Mutating a minibinder against an Lsr2 family protein

The target was an Lsr2 family protein from Actinomycetes.

Target sequence: MKTTKTITEVFDDFDGTPADQSVRFAFNGATYEIDLTRAHFEEFAEALQPWIKAGRRIGSGAPRSLKKRRKRTQREVEEAASISMANAKMRKWAGENGYTVSPKGRIPQKVVEAYLEANPNE

Starting binder sequence: SISVEFIVKDFIEWLKSEGKPVTVDNLELFWDYFMIYSDYNEEELDEMEDRADEIRELAEKLIRELNQ

Predicted structure:
Amino acid sequence: MKTTKTITEVFDDFDGTPADQSVRFAFNGATYEIDLTRAHFEEFAEALQPWIKAGRRIGSGAPRSLKKRRKRTQREVEEAASISMANAKMRKWAGENGYTVSPKGRIPQKVVEAYLEANPNE
Amino acid sequence: SISVEFIVKDFIEWLKSEGKPVTVDNLELFWDYFMIYSDYNEEELDEMEDRADEIRELAEKLIRELNQ
């Protein structure tokens, strides 16, 4: 079996250092693309914020935020089961110690830290 | 059966806990959270996928309200 790996390097259009992402934007009927470091991306985003807040988003270019999920690997399933067991212990402790936590989902970091402080051998 | 409102609020609180901006763009992290860092089972994840449009619409609404 033969595999081929291709590496494409992308550089920030302002300073030539390795870029972290490409940004596509449009203005007045023209579309542009720029490659930016995270720092330059944040500067660009901040400069645009007042105009974005004042304007309204029109449907094209919406992020594809909830793509169809892939199936979890066996390892990921096992890790989720391990998380579930650990969370059950923390939720039980939290209820006994005056914290309100949901029966599913994320346990707040403050509760996790309190649990670990009280149960150092866990 | 899942609660769409709870799911969206759970995700938003996760973004905050990770120090990530609460933005519509960060919905790209939705499945990373629920598949990797949460304790939902496959049936619940499948239901989220089936209701993805409903989840996306509520998430965009709540995120925009938080940023106003």

All structures and outcomes here are computed predictions, and none has been tested experimentally.

Trial 1. S17E ranked about the same as the starting design, which remained the template. Ser17, in the binder's first helix, only grazed the target's Arg106. Glutamate packed against that arginine, formed a salt bridge with it and hydrogen-bonded to the target backbone at Gln109, but these extra contacts brought no evident benefit.

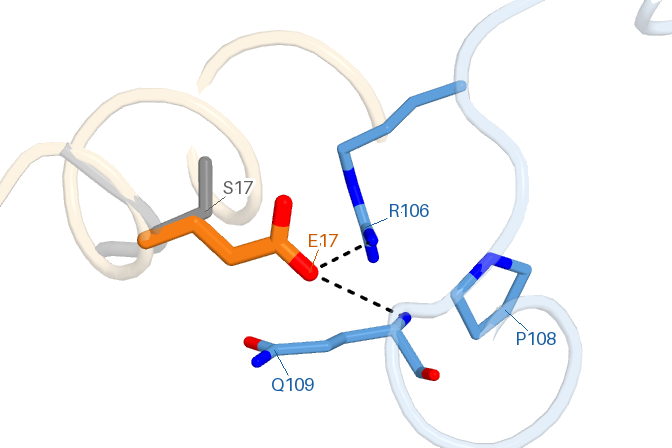
S17E near target Arg106, Pro108 and Gln109, with the old side chain in gray, the new one in orange and target residues in blue. Throughout, dashed lines are the polar contacts of just the one model drawn; the description keeps to bonds found in a majority of the models.

Trial 2. E44K was predicted to weaken binding. Glu44, in the binder's third helix, had rested against the target's Lys104 and formed a salt bridge with it. The mutant could not be placed reliably, so repulsion between the lysines is only a plausible explanation.

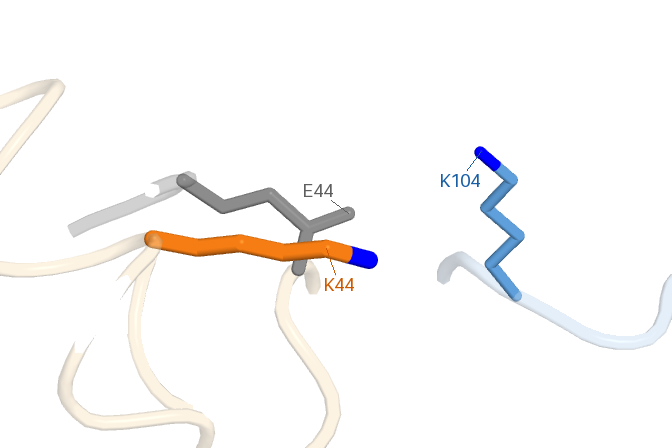
E44K shown with target Lys104.

Trial 3. With Y40E, predicted affinity decreased. Tyr40, in the loop between the binder's second and third helices, had packed against target Lys104 and Gly105. Losing that broad aromatic surface may have been the cost, though the glutamate's modelled position was too uncertain to interpret.

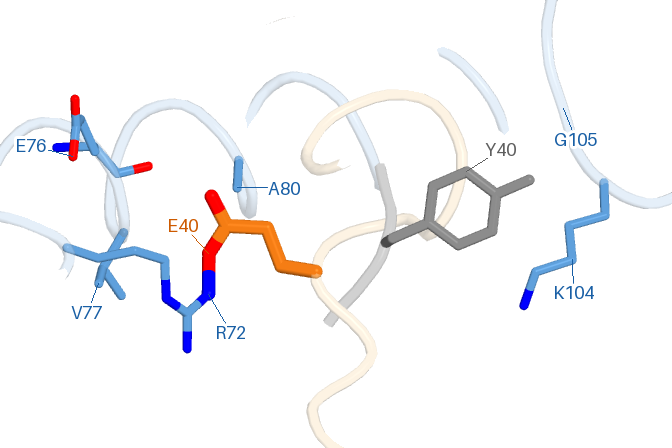
Y40E with target Arg72, Glu76, Val77, Ala80, Lys104 and Gly105.

Trial 4. R56W was predicted to strengthen binding greatly and became the new template. From the third helix, Arg56 had touched only Leu66 of the target. Tryptophan kept that contact, spread across target Arg57, Gly61, Ala62 and Pro63, and hydrogen-bonded to the Gly61 backbone. Its flat ring probably suited this loop, where small residues leave the backbone accessible, and removing a positive charge near a basic stretch may also have helped. The binder shifted too: its Glu18 gained a salt bridge to target Arg38, while its Trp31 and Met35 left target Arg69.

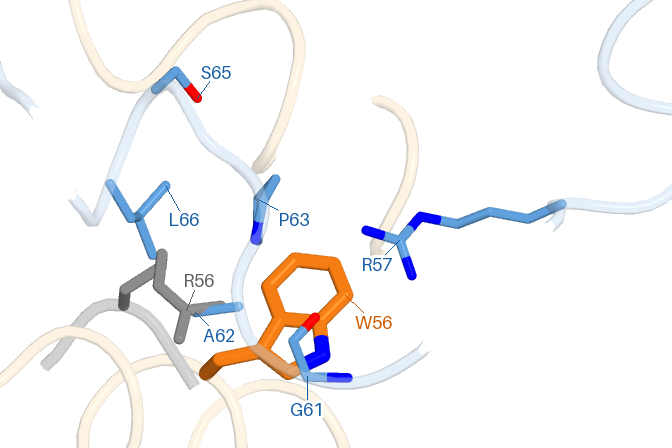
R56W with target Arg57, Gly61, Ala62, Pro63, Ser65 and Leu66.

Trial 5. S17Y left predicted affinity essentially unchanged, and the template kept its serine. Tyrosine exchanged a glancing contact with target Arg106 for packing against Gln109. As with glutamate, reaching further from this first-helix position seemed to add little.

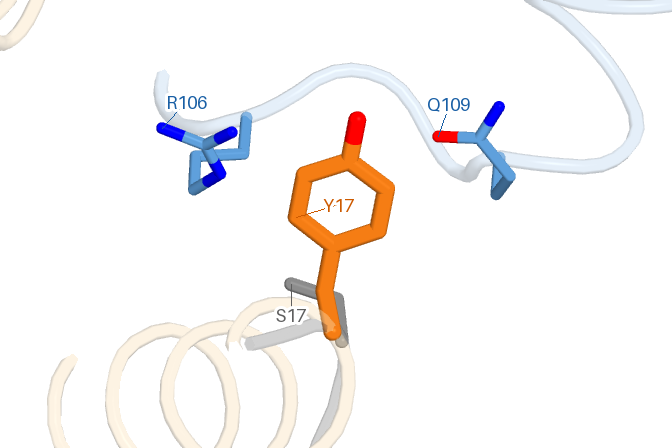
S17Y beside target Arg106 and Gln109.

Trial 6. F6Q ranked worse than the template. Phe6, in the first helix, had lain against target Ser102 and Lys104, whereas glutamine scarcely reached Ser102. The binder's Trp56 also lost its contact with target Arg57. A phenyl ring can cover the hydrocarbon part of a lysine, and a flexible, polar amide was probably a poor substitute.

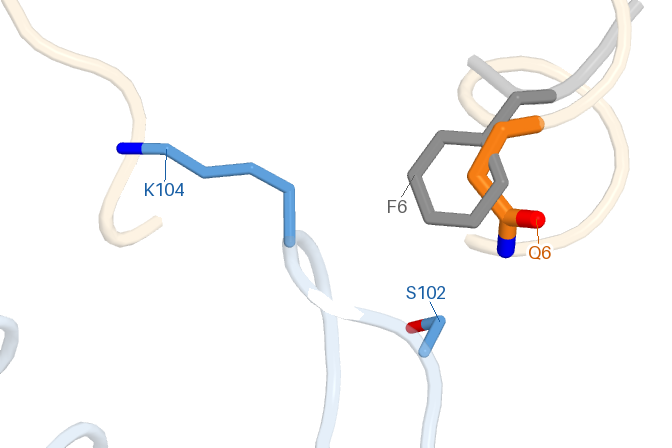
F6Q with target Ser102 and Lys104.

Trial 7. L45Q was predicted to be tolerated, with no gain, and was not kept. Leu45, in the third helix, had packed against target Arg69. Glutamine preserved the packing and added a hydrogen bond to the same residue. Other contacts were traded, with the binder's Asp32 replacing its Ile36 against target Arg70, and the changes may have balanced out.

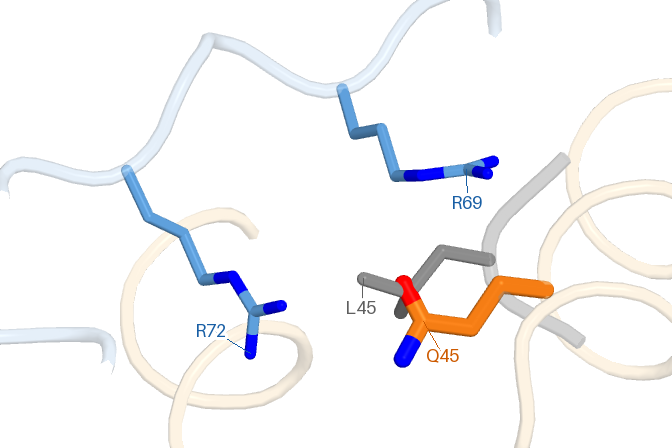
L45Q beside target Arg69 and Arg72.

Trial 8. L45A ranked level with the template, so leucine stayed. Even alanine reached target Arg69, in a shifted pose where the binder's Phe30 met target Leu66 and its Phe6 parted from target Lys104. This template apparently had no need for a large side chain at position 45.

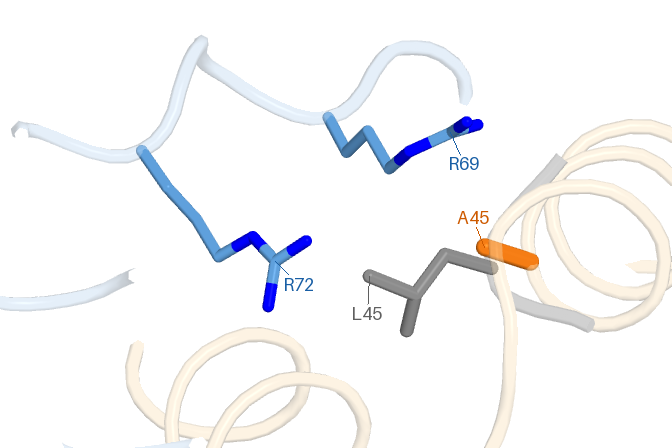
L45A beside target Arg69 and Arg72.

Trial 9. W31Y was predicted to be damaging. Trp31, in the second helix, had packed against target Leu66. Tyrosine did so too, while adding a hydrogen bond to that residue's backbone and a contact with target Arg69. These local contacts do not explain the decline, though losses elsewhere, including the binder's Phe6 against target Lys104, may have contributed.

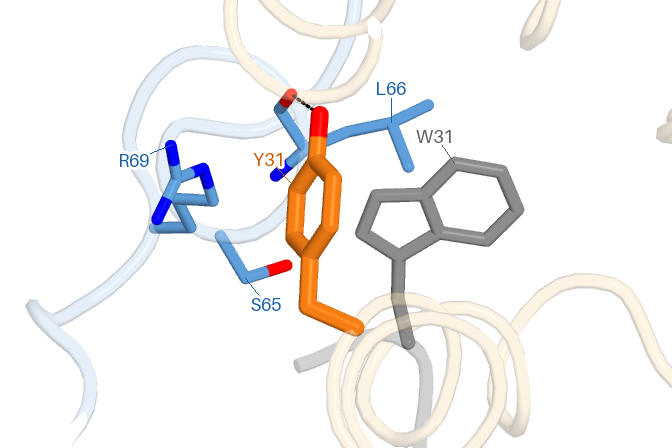
W31Y with target Ser65, Leu66 and Arg69.

Trial 10. S17D made no appreciable difference to predicted affinity and was set aside. Aspartate turned the serine's faint contact with target Arg106 into a salt bridge. Neither acid nor tyrosine had helped here, which suggests a peripheral site where new interactions barely repay the cost of displacing water.

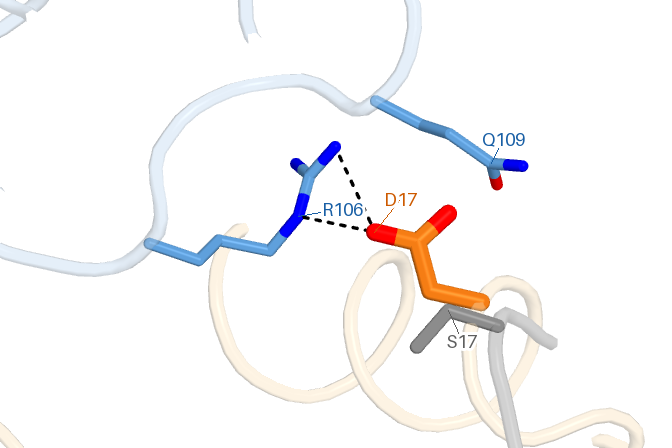
S17D beside target Arg106 and Gln109.

Trial 11. With S38A, predicted affinity increased sharply, and the mutation joined R56W in the template. Ser38, in the binder's loop, had hydrogen-bonded to target Arg72 through both side chain and backbone. Alanine instead sat against target Gly105, with a hydrogen bond joining their backbones. The pose shifted, bringing the binder's Phe30 onto target Leu66 and letting its Trp31 bond to the target backbone at Ser65 and Leu66, while its Glu18 lost the salt bridge to target Arg38. Removing the hydroxyl may have freed the loop to settle into a better fit.

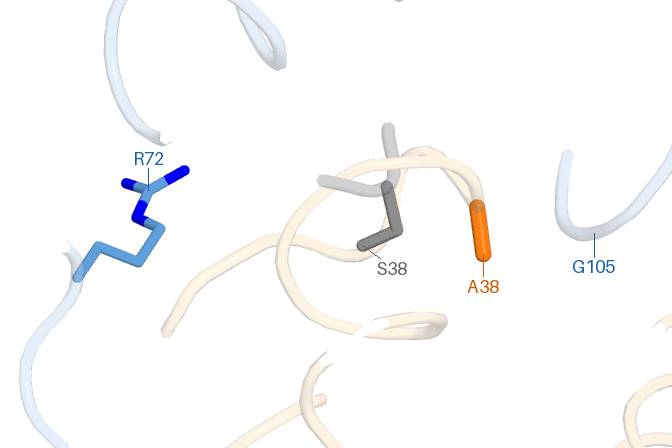
S38A with target Arg72 and Gly105.

Trial 12. A38Y ranked far worse than the new template. Tyrosine packed against target Gly105 and Arg106, but the backbone hydrogen bond to Gly105 disappeared, and the binder's neighboring Asp39 lost its hold on target Asn87. The ring was probably too bulky for the close approach that alanine allowed.

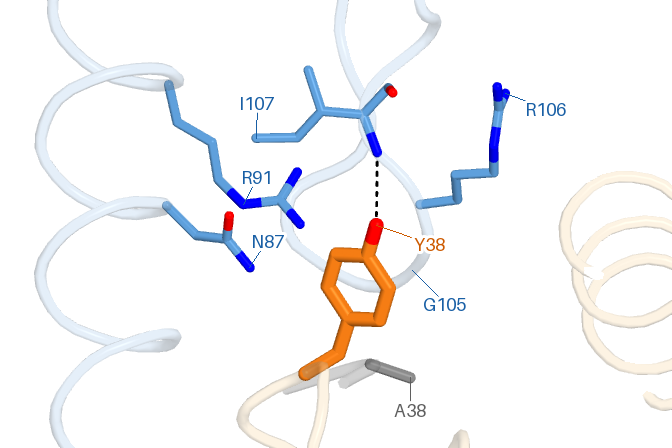
A38Y with target Asn87, Arg91, Gly105, Arg106 and Ile107.

Trial 13. E44I was predicted to weaken binding severely. Isoleucine could lean on target Lys104 but could not replace the glutamate's salt bridge, and the binder's Phe6 also lost contact with that lysine. Together with E44K, this pointed to a need for negative charge at position 44.

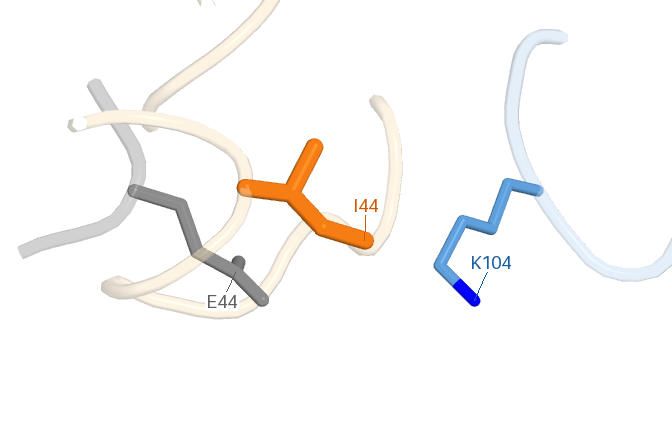
E44I shown with target Lys104.

Trial 14. L45Q, now on the template carrying S38A, decreased predicted affinity. Glutamine again kept the leucine's packing against target Arg69 and added a hydrogen bond, so the local contacts do not explain the difference from trial 7. This time the binder's Phe6, Asp10 and Tyr33 lost contacts along the target's Lys104 to Arg106 stretch. Tolerance at position 45 may therefore depend on the overall pose.

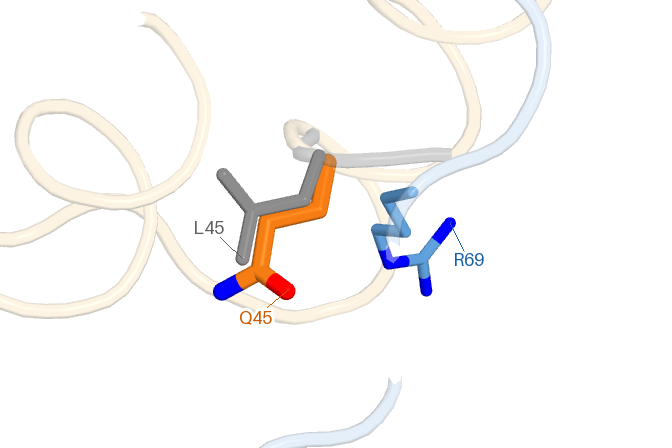
L45Q shown with target Arg69.

Trial 15. A52G ranked worse. Ala52, in the third helix, had nestled against target Leu66 and Lys67, while glycine only brushed Ser65 and Leu66. The binder's Trp31 also lost its contacts with those last residues. The missing methyl group probably loosened the packing, and glycine may have made the helix less stable.

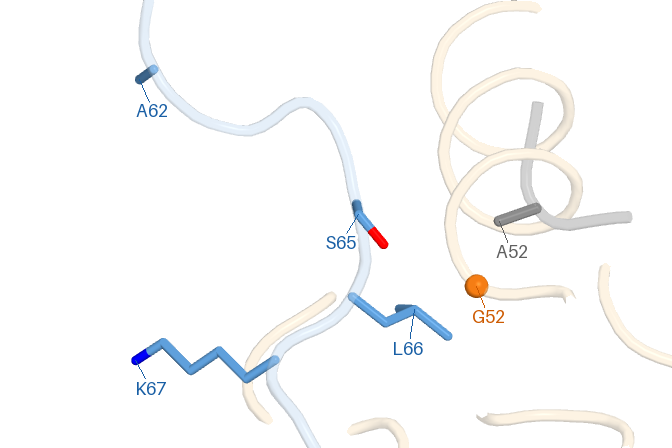
A52G with target Ala62, Ser65, Leu66 and Lys67.

Trial 16. Y33W was predicted to be highly damaging, leaving the template unchanged. Tyr33, in the second helix, had hydrogen-bonded to the backbone of target Arg106, which tryptophan hardly touched. The binder's Phe6 and Asp10 also lost their packing against target Lys104 and Gly105, respectively. The larger ring, lacking a hydroxyl, probably could not reproduce the bond that helped hold this target loop in place.

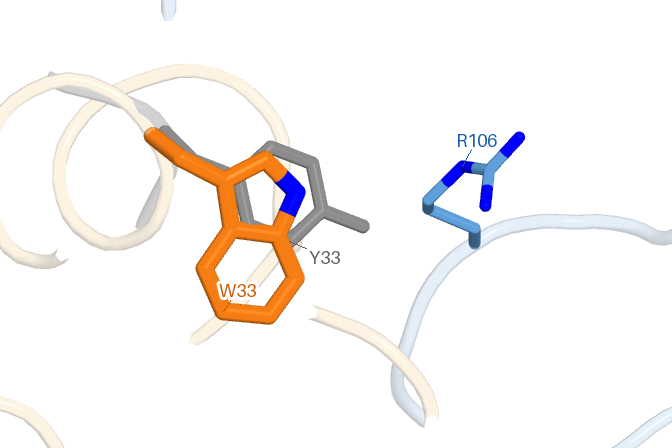
Y33W shown with target Arg106.

The best design overall was R56W+S38A, which ranked far better than the starting design and had a confidently predicted interface.

Final binder sequence: SISVEFIVKDFIEWLKSEGKPVTVDNLELFWDYFMIYADYNEEELDEMEDRADEIWELAEKLIRELNQ

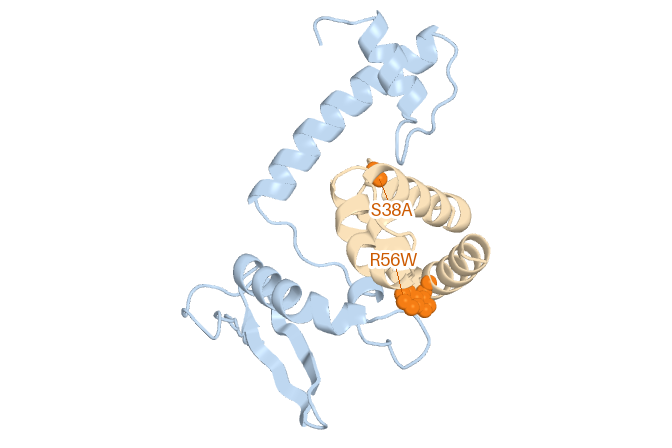
The final complex, with the target in pale blue, the binder in pale orange and the R56W+S38A side chains as orange spheres.

The predictions favor a binder that grips two stretches of this target. Along target Gly61 to Arg69, they favor tryptophan at binder positions 56 and 31, for broad packing and backbone hydrogen bonds, and alanine over glycine at 52. Along target Ser102 to Arg106, they favor aromatic rings at binder positions 6 and 40, a hydrogen-bonding tyrosine at 33, a small nonpolar residue at 38 and an acid at 44. The binder's Asp39 also paired with target Arg91, and its Glu42, Asp46 and Glu49 with target Arg69, although no trial tested those positions.

The changes to avoid, by these predictions, are bulk at binder position 38, loss of the charge at 44, polar replacements for the rings at 6 and 40, and swaps between tyrosine and tryptophan at 31 and 33. Leucine is the safer choice at 45, and extra contacts from position 17 are expected to bring little.